The target was 2-C-methyl-D-erythritol 2,4-cyclodiphosphate synthase.

Target sequence: MYRIGTGQDSHRFSKDKEKKLVLGGIEFDWFGLEAKSDGDAVIHALCNAMSSAIGGPSISRYADAMREQGIIDSKEYLKKVNEAVSERGYGVLNISISIEAKEPQIEPKVDEMKTKLSELLDVDPKEIGITATSGEGLTSVGNGDGIQVHCSVMLKKK

Starting minibinder sequence: MKERIEEIKKELKEKEKELEKVKDANGVRQIKHATDQLINRPEDDDILDMAIKLLEKLIKKHPDDPEAIKTAKQIIKLAQELHDVFLEYKKQ

Co-folded model of the target and the binder:
């Protein structure tokens, strides 16, 4: 028994020069995204995909309550969503992540992101695909205003 | 004033190319990010402040590169002028 989910997230870059970019639980030496959390658009899109796959709500349903308790680390949101997936009797089979970002370059950190997500979800890194494109200047994201992430996941009944 | 604004934008881009010679690719890319945002929103004080602070950071990181220091200081002046000239233009 398999279930598919898709999710998306996008954010503008923050004007706070001290905020660092976090994607897939990995810090980049770049400007962070404007968000009430750490702004991890990869984890947010992944959470949305996983929740969608079990017929659950958008990540904001859980993240707002957790943020009010002072939890701004998106890895904690992912743990919560993964618990909901497990309670439905499913586990993550594979993950496909597509990142649009003019800056920074994503490729140097791809293996680190796969390793981090593998640890968080107990999924073989080989089952995690991450691709990136600059967007060719065709969109607001492609012009450097922010980052957009799409994610697809396959769940398998345990 | 409109023509001067476009002239300053062009000069900014030309001076940024001179920074590409600096052995700090990430720092130069960060500066380009900030100046591109300033060109798109010249009135924004926070973007100007970000650009200036990034350029000052480059100067501090490369004290033995006098050409980088000179170019970075020229970019700071152009960024400030773009902001000031655009604000004056918008008062009209």
């Amino acid at each position: 028994m398999y279930r598919i989910g898709t999710g998306q997230d996008s954010h503008r870059f923050s004007k706070d020069k001290e905020k660092k970019l976090v994607l897939g639980g990995i810090e980049f030496d770049w400007f962070g995204l404007e968000a009430k959390s750490d702004g991890d658009a990869v984890i947010h899109a992944l959470c949305n995909a996983m929740s969608s796959a079990i017929g659950g709500p958008s990540i904001s349903r859980y993240a707002d309550a957790m943020r009010e308790q002072g939890i701004i680390d998106s890895k904690e949101y992912l743990k919560k969503v993964n618990e909901a997936v497990s309670e439905r009797g499913y586990g993550v089979l594979n993950i496909s992540i597509s990142i649009e970002a003019k800056e920074p370059q994503i490729e140097p950190k791809v293996d680190e992101m796969k390793t981090k997500l593998s640890e968080l979800l107990d999924v073989d890194p080989k089952e995690i695909g991450i691709t990136a494109t600059s967007g060719e200047g065709l969109t607001s994201v492609g012009n450097g205003d922010g980052i957009q992430v799409h994610c697809s996941v396959m769940l398998k009944k345990k | 004033m409109k023509e001067r604004i476009e002239e300053i934008k062009k000069e900014l881009k030309e001076k940024e190319k001179e920074l590409e010679k600096v052995k700090d690719a990430n720092g130069v890319r960060q500066i380009k990010h900030a100046t591109d945002q300033l060109i798109n929103r010249p009135e924004d004080d926070d973007i100007l402040d970000m650009a200036i602070k990034l350029l000052e950071k480059l100067i501090k990181k490369h004290p033995d590169d006098p050409e980088a220091i000179k170019t970075a200081k020229q970019i700071i002046k152009l960024a400030q002028e773009l902001h000031d000239v655009f604000l004056e233009y918008k008062k009209q």

Every structure and every effect on binding described here came from a prediction, not a laboratory measurement.

The first trial gave the binder valine in place of His33, on helix 2, and tryptophan in place of Leu54, on helix 3. In this variant, predicted recognition of the target was poorer. Neither it nor the starting design could be placed reliably on the target, so there were no contacts to explain the difference. The starting design remained the best design so far.

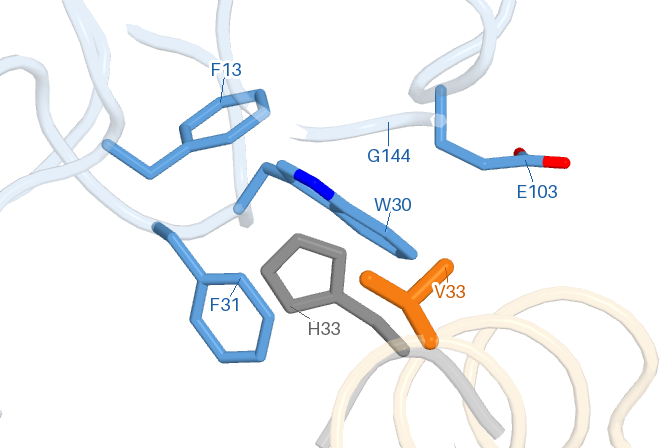
Valine in place of binder His33 near target Phe13, Trp30 and Phe31, with the old side chain in gray, the new one in orange and target residues in blue. These views use one predicted model apiece and draw its polar contacts as dashes; the text counts only contacts that most of the models share.

Next came lysine in place of Gln30, on the binder's helix 2. Grafting it onto the starting design improved the predicted grip on the target. The binder now had a defined position against the target's loops, where its Lys30 formed a salt bridge with target Asp29 and lay against target Trp30 and Phe31. Lysine probably suited this spot because its hydrocarbon stem could rest on aromatic rings while its charged tip paired with an acid, an attraction that neutral glutamine could not match. That apparently outweighed the like charge of target Lys20 nearby, and the swap was kept.

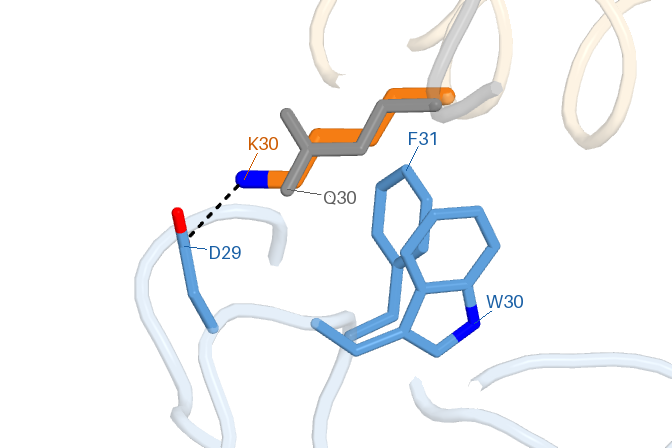
Lysine in place of binder Gln30, with target Asp29, Trp30 and Phe31.

The third trial put threonine in place of the binder's Lys30, methionine in place of both Gln37 and Arg41, and phenylalanine in place of Leu54. With these swaps, predicted binding fell sharply, and the binder no longer had a clear position. Previously, its Leu54 had touched target Phe31, its Gln37 had grazed target Gly144 and Asp145, and its loop residue Arg41 had sat near the like-charged target Arg12. Losing the lysine's salt bridge was a plausible cause, though the other swaps could have contributed. None was kept.

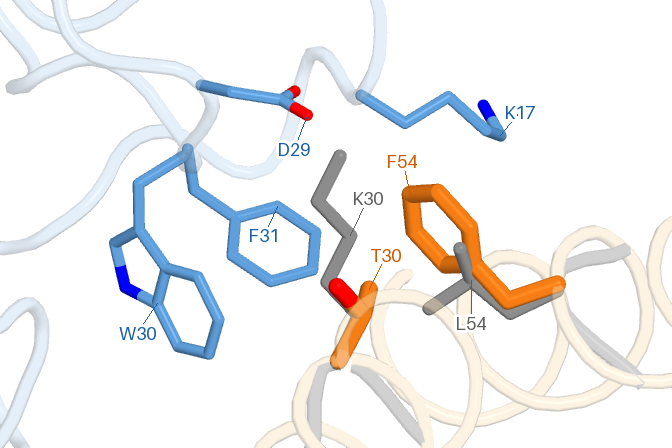
Threonine in place of binder Lys30 and phenylalanine in place of Leu54, overlaid on the earlier pose beside target Lys17, Asp29, Trp30 and Phe31.

The fourth trial gave the binder glutamate in place of Asn40, valine in place of Arg41, arginine in place of Met50 and tyrosine in place of Leu54. Against the best design so far, the computed outcome was strongly negative for binding, and the set was dropped. Binder Asn40 had only brushed target Asp145, but Met50 and Leu54 had both rested on target Phe31. Bringing a charge and a hydroxyl to that greasy ring may have been costly, although the variant gave no dependable complex to inspect.

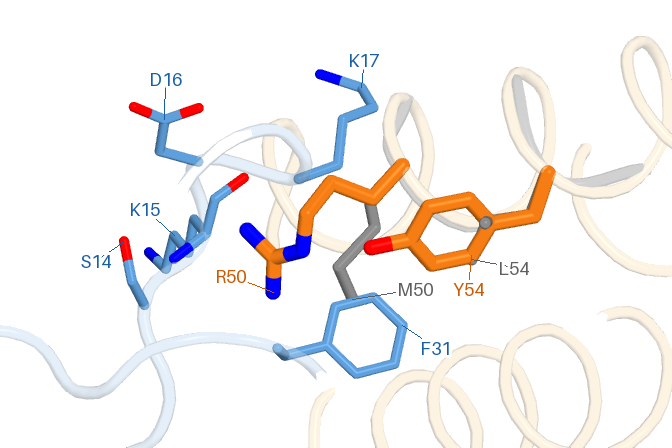
Arginine in place of binder Met50 and tyrosine in place of Leu54, overlaid on the earlier pose beside target Lys15, Lys17 and Phe31.

Another variant carried asparagine in place of the binder's Arg29, aspartate in place of His33, glutamate in place of Met50 and histidine in place of Leu54. Its predicted recognition of the target was far poorer, with no settled binding position, and it was discarded. All the original residues had touched the target's aromatic patch: binder Arg29 lay on Trp30, binder His33 on Phe13, Trp30 and Phe31, and the other two on Phe31. The polar replacements, especially the acids, probably made poor covers for those rings.

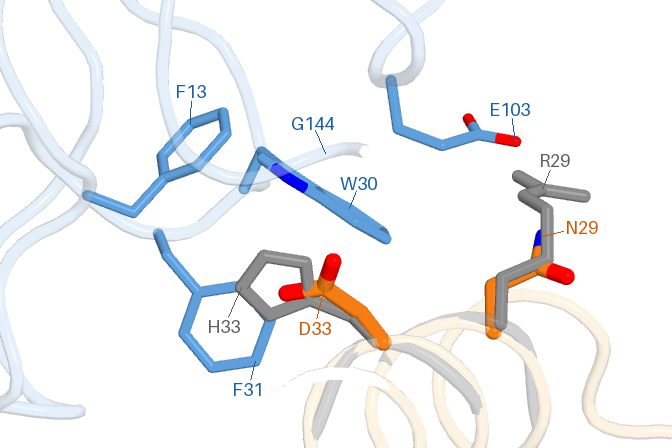
Aspartate in place of binder His33 and asparagine in place of Arg29, overlaid on the earlier pose beside target Phe13, Trp30, Phe31 and Glu103.

The sixth trial combined histidine in place of the binder's Arg29, aspartate in place of Lys30, tryptophan in place of Asp46 and valine in place of Met50. Adding these to the best design so far loosened its predicted grip and left its placement uncertain, so they were not kept. In the earlier arrangement, the new aspartate would have faced target Asp29, turning attraction into repulsion. That was a reasonable suspect, but the other swaps also altered residues that had touched target Trp30, Lys15 and Phe31.

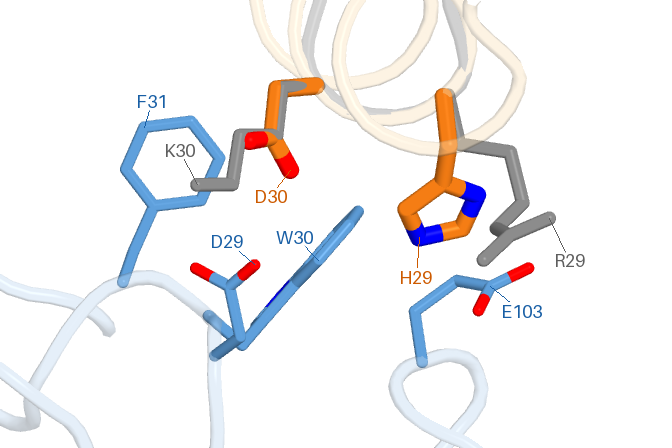
Aspartate in place of binder Lys30 and histidine in place of Arg29, overlaid on the earlier pose beside target Asp29, Trp30, Phe31 and Glu103.

With glutamine in place of Asp46, on the binder's helix 3, predicted binding stayed about level. Both side chains leaned on target Lys15, which suggested that this contact did not depend on a negative charge. The best design so far retained its aspartate.

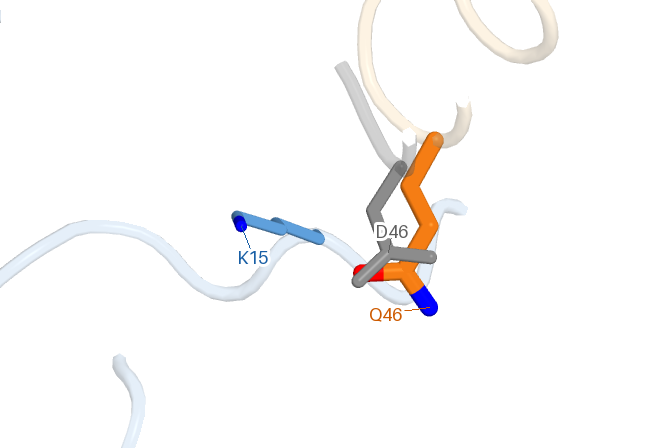
Glutamine in place of binder Asp46, with target Lys15.

The eighth trial tested valine in place of the binder's His33 on its own. Compared with the best design so far, the computed result was strongly negative for binding. The histidine had nestled against target Phe13, Trp30 and Phe31, and with valine no convincing complex emerged. A short, branched side chain probably could not reproduce the reach and flat face of the ring, so being hydrophobic was not enough even beside an aromatic patch. Histidine stayed.

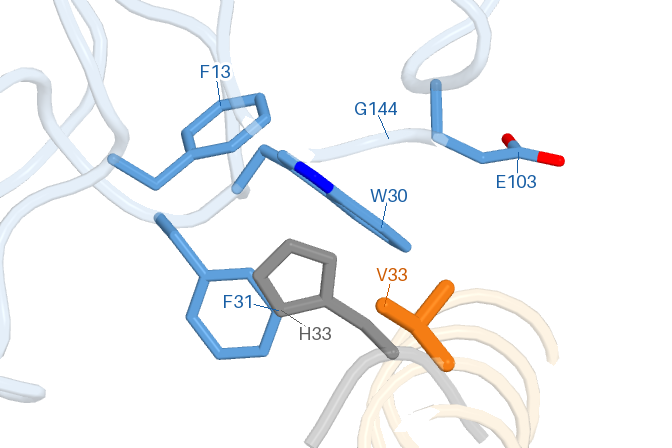
Valine in place of binder His33, with target Phe13, Trp30, Phe31 and Gly144.

Then came histidine in place of Lys53, on the binder's helix 3. In this variant, predicted recognition of the target was far better, and it became the best design so far. The lysine had pressed against target Lys17, bringing positive charges together. Histidine, which is mostly neutral, kept the contact and presumably relieved the repulsion. Elsewhere, binder Asn26 gained a hydrogen bond to the backbone of target Asp29, while binder His33 settled against target Gly144 and hydrogen bonded to its backbone. A salt bridge between binder Asp44 and target Lys15 was lost.

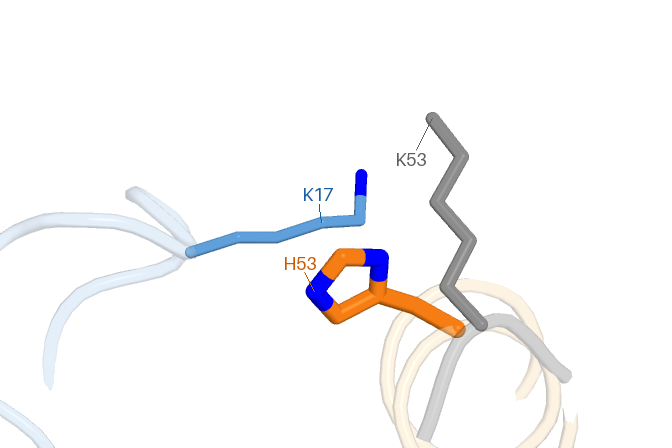
Histidine in place of binder Lys53, with target Lys17.

The tenth trial put asparagine in place of Arg41, in the binder's loop. Grafting it onto the best design so far weakened the modelled grip, and it was dropped. By now the arginine formed a salt bridge with target Asp145, whereas the shorter, neutral asparagine found no lasting partner. Binder His33 also lost its packing and hydrogen bond with target Gly144, and the salt bridge to target Lys15 passed from binder Asp46 to Asp44.

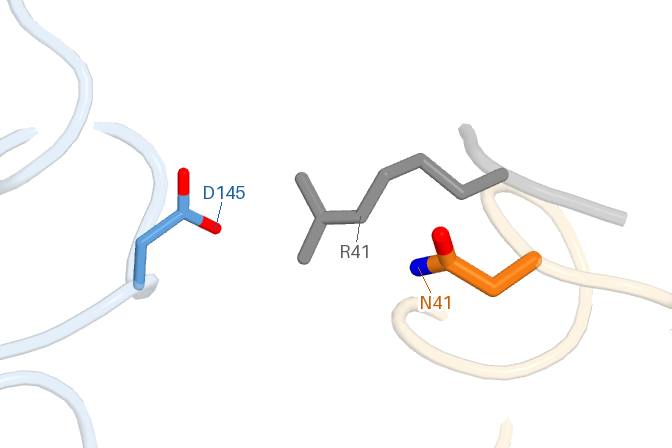
Asparagine in place of binder Arg41, with target Asp145.

With lysine in place of the same Arg41, predicted binding held roughly steady, and arginine was retained. Lysine also failed to engage target Asp145, and binder His33 again lost its hydrogen bond to target Gly144, so those losses alone could not explain the asparagine result. Keeping a positive charge in the loop, or keeping His33 packed against the target's glycine, may have made the difference.

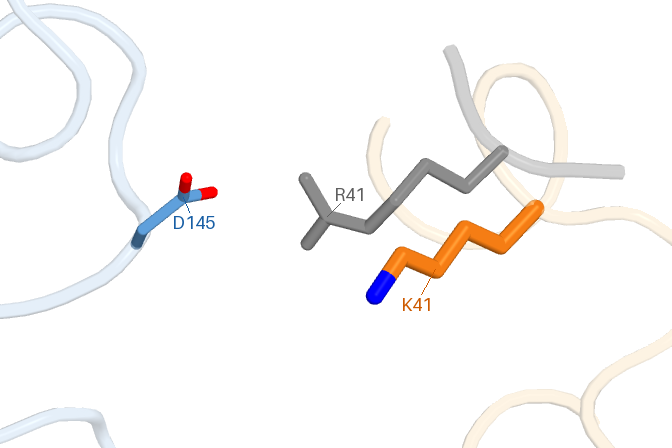
Lysine in place of binder Arg41, with target Asp145.

The twelfth trial paired tryptophan in place of the binder's Lys30 with leucine in place of His33. Set against the best design so far, the computed outcome was heavily negative for binding. The binder could not be positioned with confidence, and both swaps were discarded. Although more hydrophobic, these side chains could supply neither the salt bridge to target Asp29 nor histidine's hydrogen bond to target Gly144. Either swap, or both, might have been responsible.

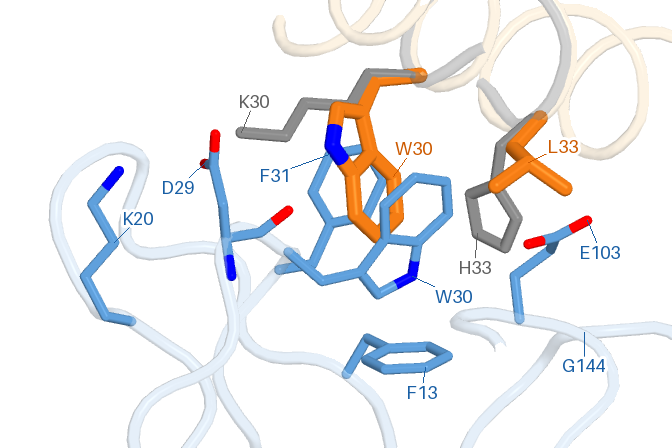
Tryptophan in place of binder Lys30 and leucine in place of His33, overlaid on the earlier pose beside target Asp29, Trp30, Phe31 and Gly144.

The next variant had methionine in place of Ala34 and arginine in place of Gln37, both on the binder's helix 2. Its predicted recognition of the target was better, and both swaps were carried forward. Alanine had made no consistent contact, but the longer methionine reached target Phe31. Glutamine had only skimmed target Asn143, Gly144 and Asp145, whereas arginine lay against that aspartate and formed a salt bridge with it. Either new contact could have driven the gain, which came even though binder His33 slipped off target Phe13.

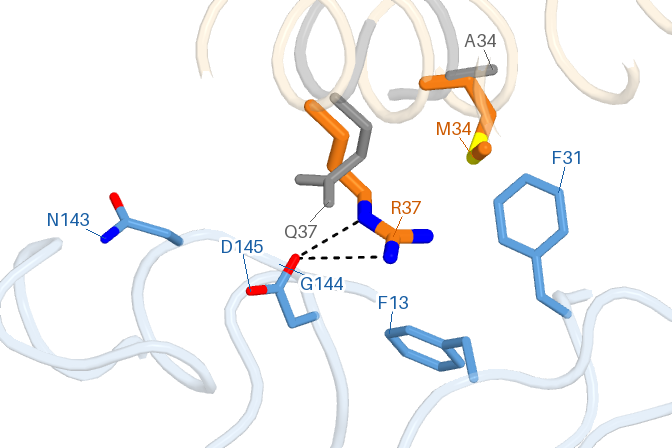
Arginine in place of binder Gln37 and methionine in place of Ala34, with target Phe31, Asn143, Gly144 and Asp145.

The fourteenth trial used methionine in place of the binder's Lys30 and histidine in place of Asp46. Adding them to the best design so far greatly loosened its predicted grip and left no reliable placement, so neither was kept. Methionine resembles lysine's stem but has no charge to offer target Asp29. Since binder position 46, beside target Lys15, had already tolerated glutamine, losing the lysine seemed the likelier cause, though this trial did not isolate it.

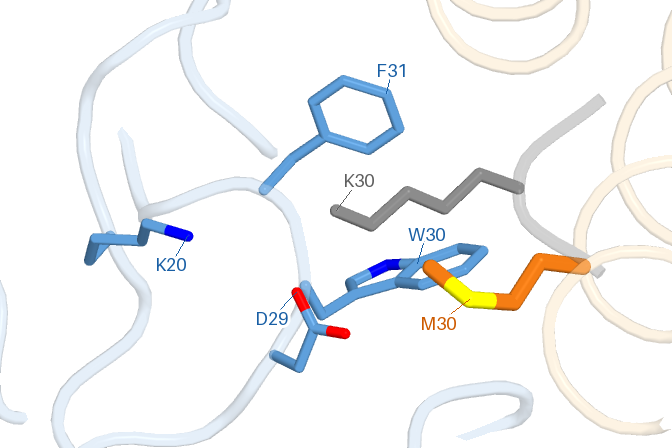
Methionine in place of binder Lys30, with target Lys20, Asp29, Trp30 and Phe31.

The fifteenth trial gave the binder leucine in place of both Ile8 and Asn26, histidine in place of Arg41 and alanine in place of Leu54. With these swaps, predicted binding rose, and all were kept. On helix 2, binder Leu26 traded a hydrogen bond to target Asp29 for packing against that residue and target Trp30. Binder Arg41 had by then lost steady contact, whereas His41 touched target Asp145 and hydrogen bonded to it. Binder Ala54 no longer reached target Phe31, and position 8, on helix 1, made no regular contact before or after. Meanwhile, binder Asp36 gained a salt bridge with target Lys102, and binder His33 regained target Phe13 but lost its hydrogen bond to target Gly144. No single swap could be credited.

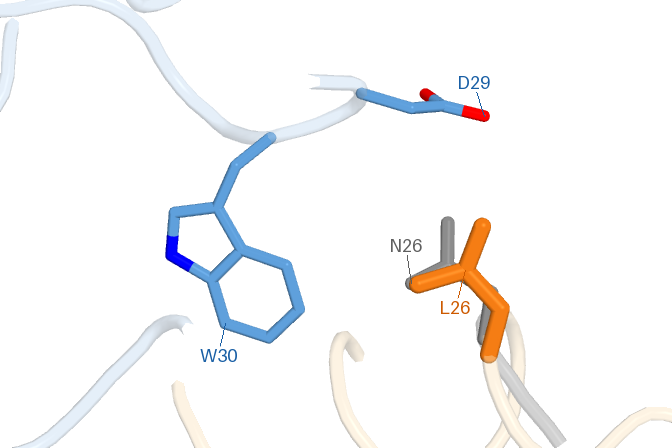
Leucine in place of binder Asn26, with target Asp29 and Trp30.

That design was the best overall, with a confidently modelled interface and far better predicted binding than the start.

Final sequence: MKERIEELKKELKEKEKELEKVKDALGVRKIKHMTDRLINHPEDDDILDMAIHALEKLIKKHPDDPEAIKTAKQIIKLAQELHDVFLEYKKQ

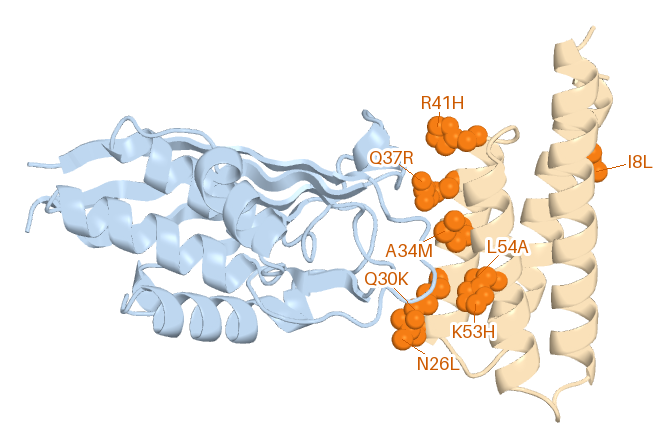
The whole final complex, with the target in pale blue, the binder in pale orange and side chains that differ from the start as orange spheres.

For this target, the predictions favored a binder that covered the aromatic patch of Phe13, Trp30 and Phe31 and complemented the charges around it. On the binder, the clearest preferences were lysine at position 30, to cross the rings and pair with target Asp29, histidine at 33, to fit against the patch, and a mostly neutral histidine at 53, beside target Lys17. Grouped swaps supported hydrophobic side chains at binder positions 26, 34 and 50, along with arginine at 37 and histidine at 41 facing target Asp145. Binder Arg29, Asp36 and Asp49 paired with target Glu103, Lys102 and Lys17 respectively, though none was tested alone. The predictions argued against giving up the positive charge at binder position 30, replacing the ring at 33 with an aliphatic or acidic side chain, or setting a lysine against target Lys17.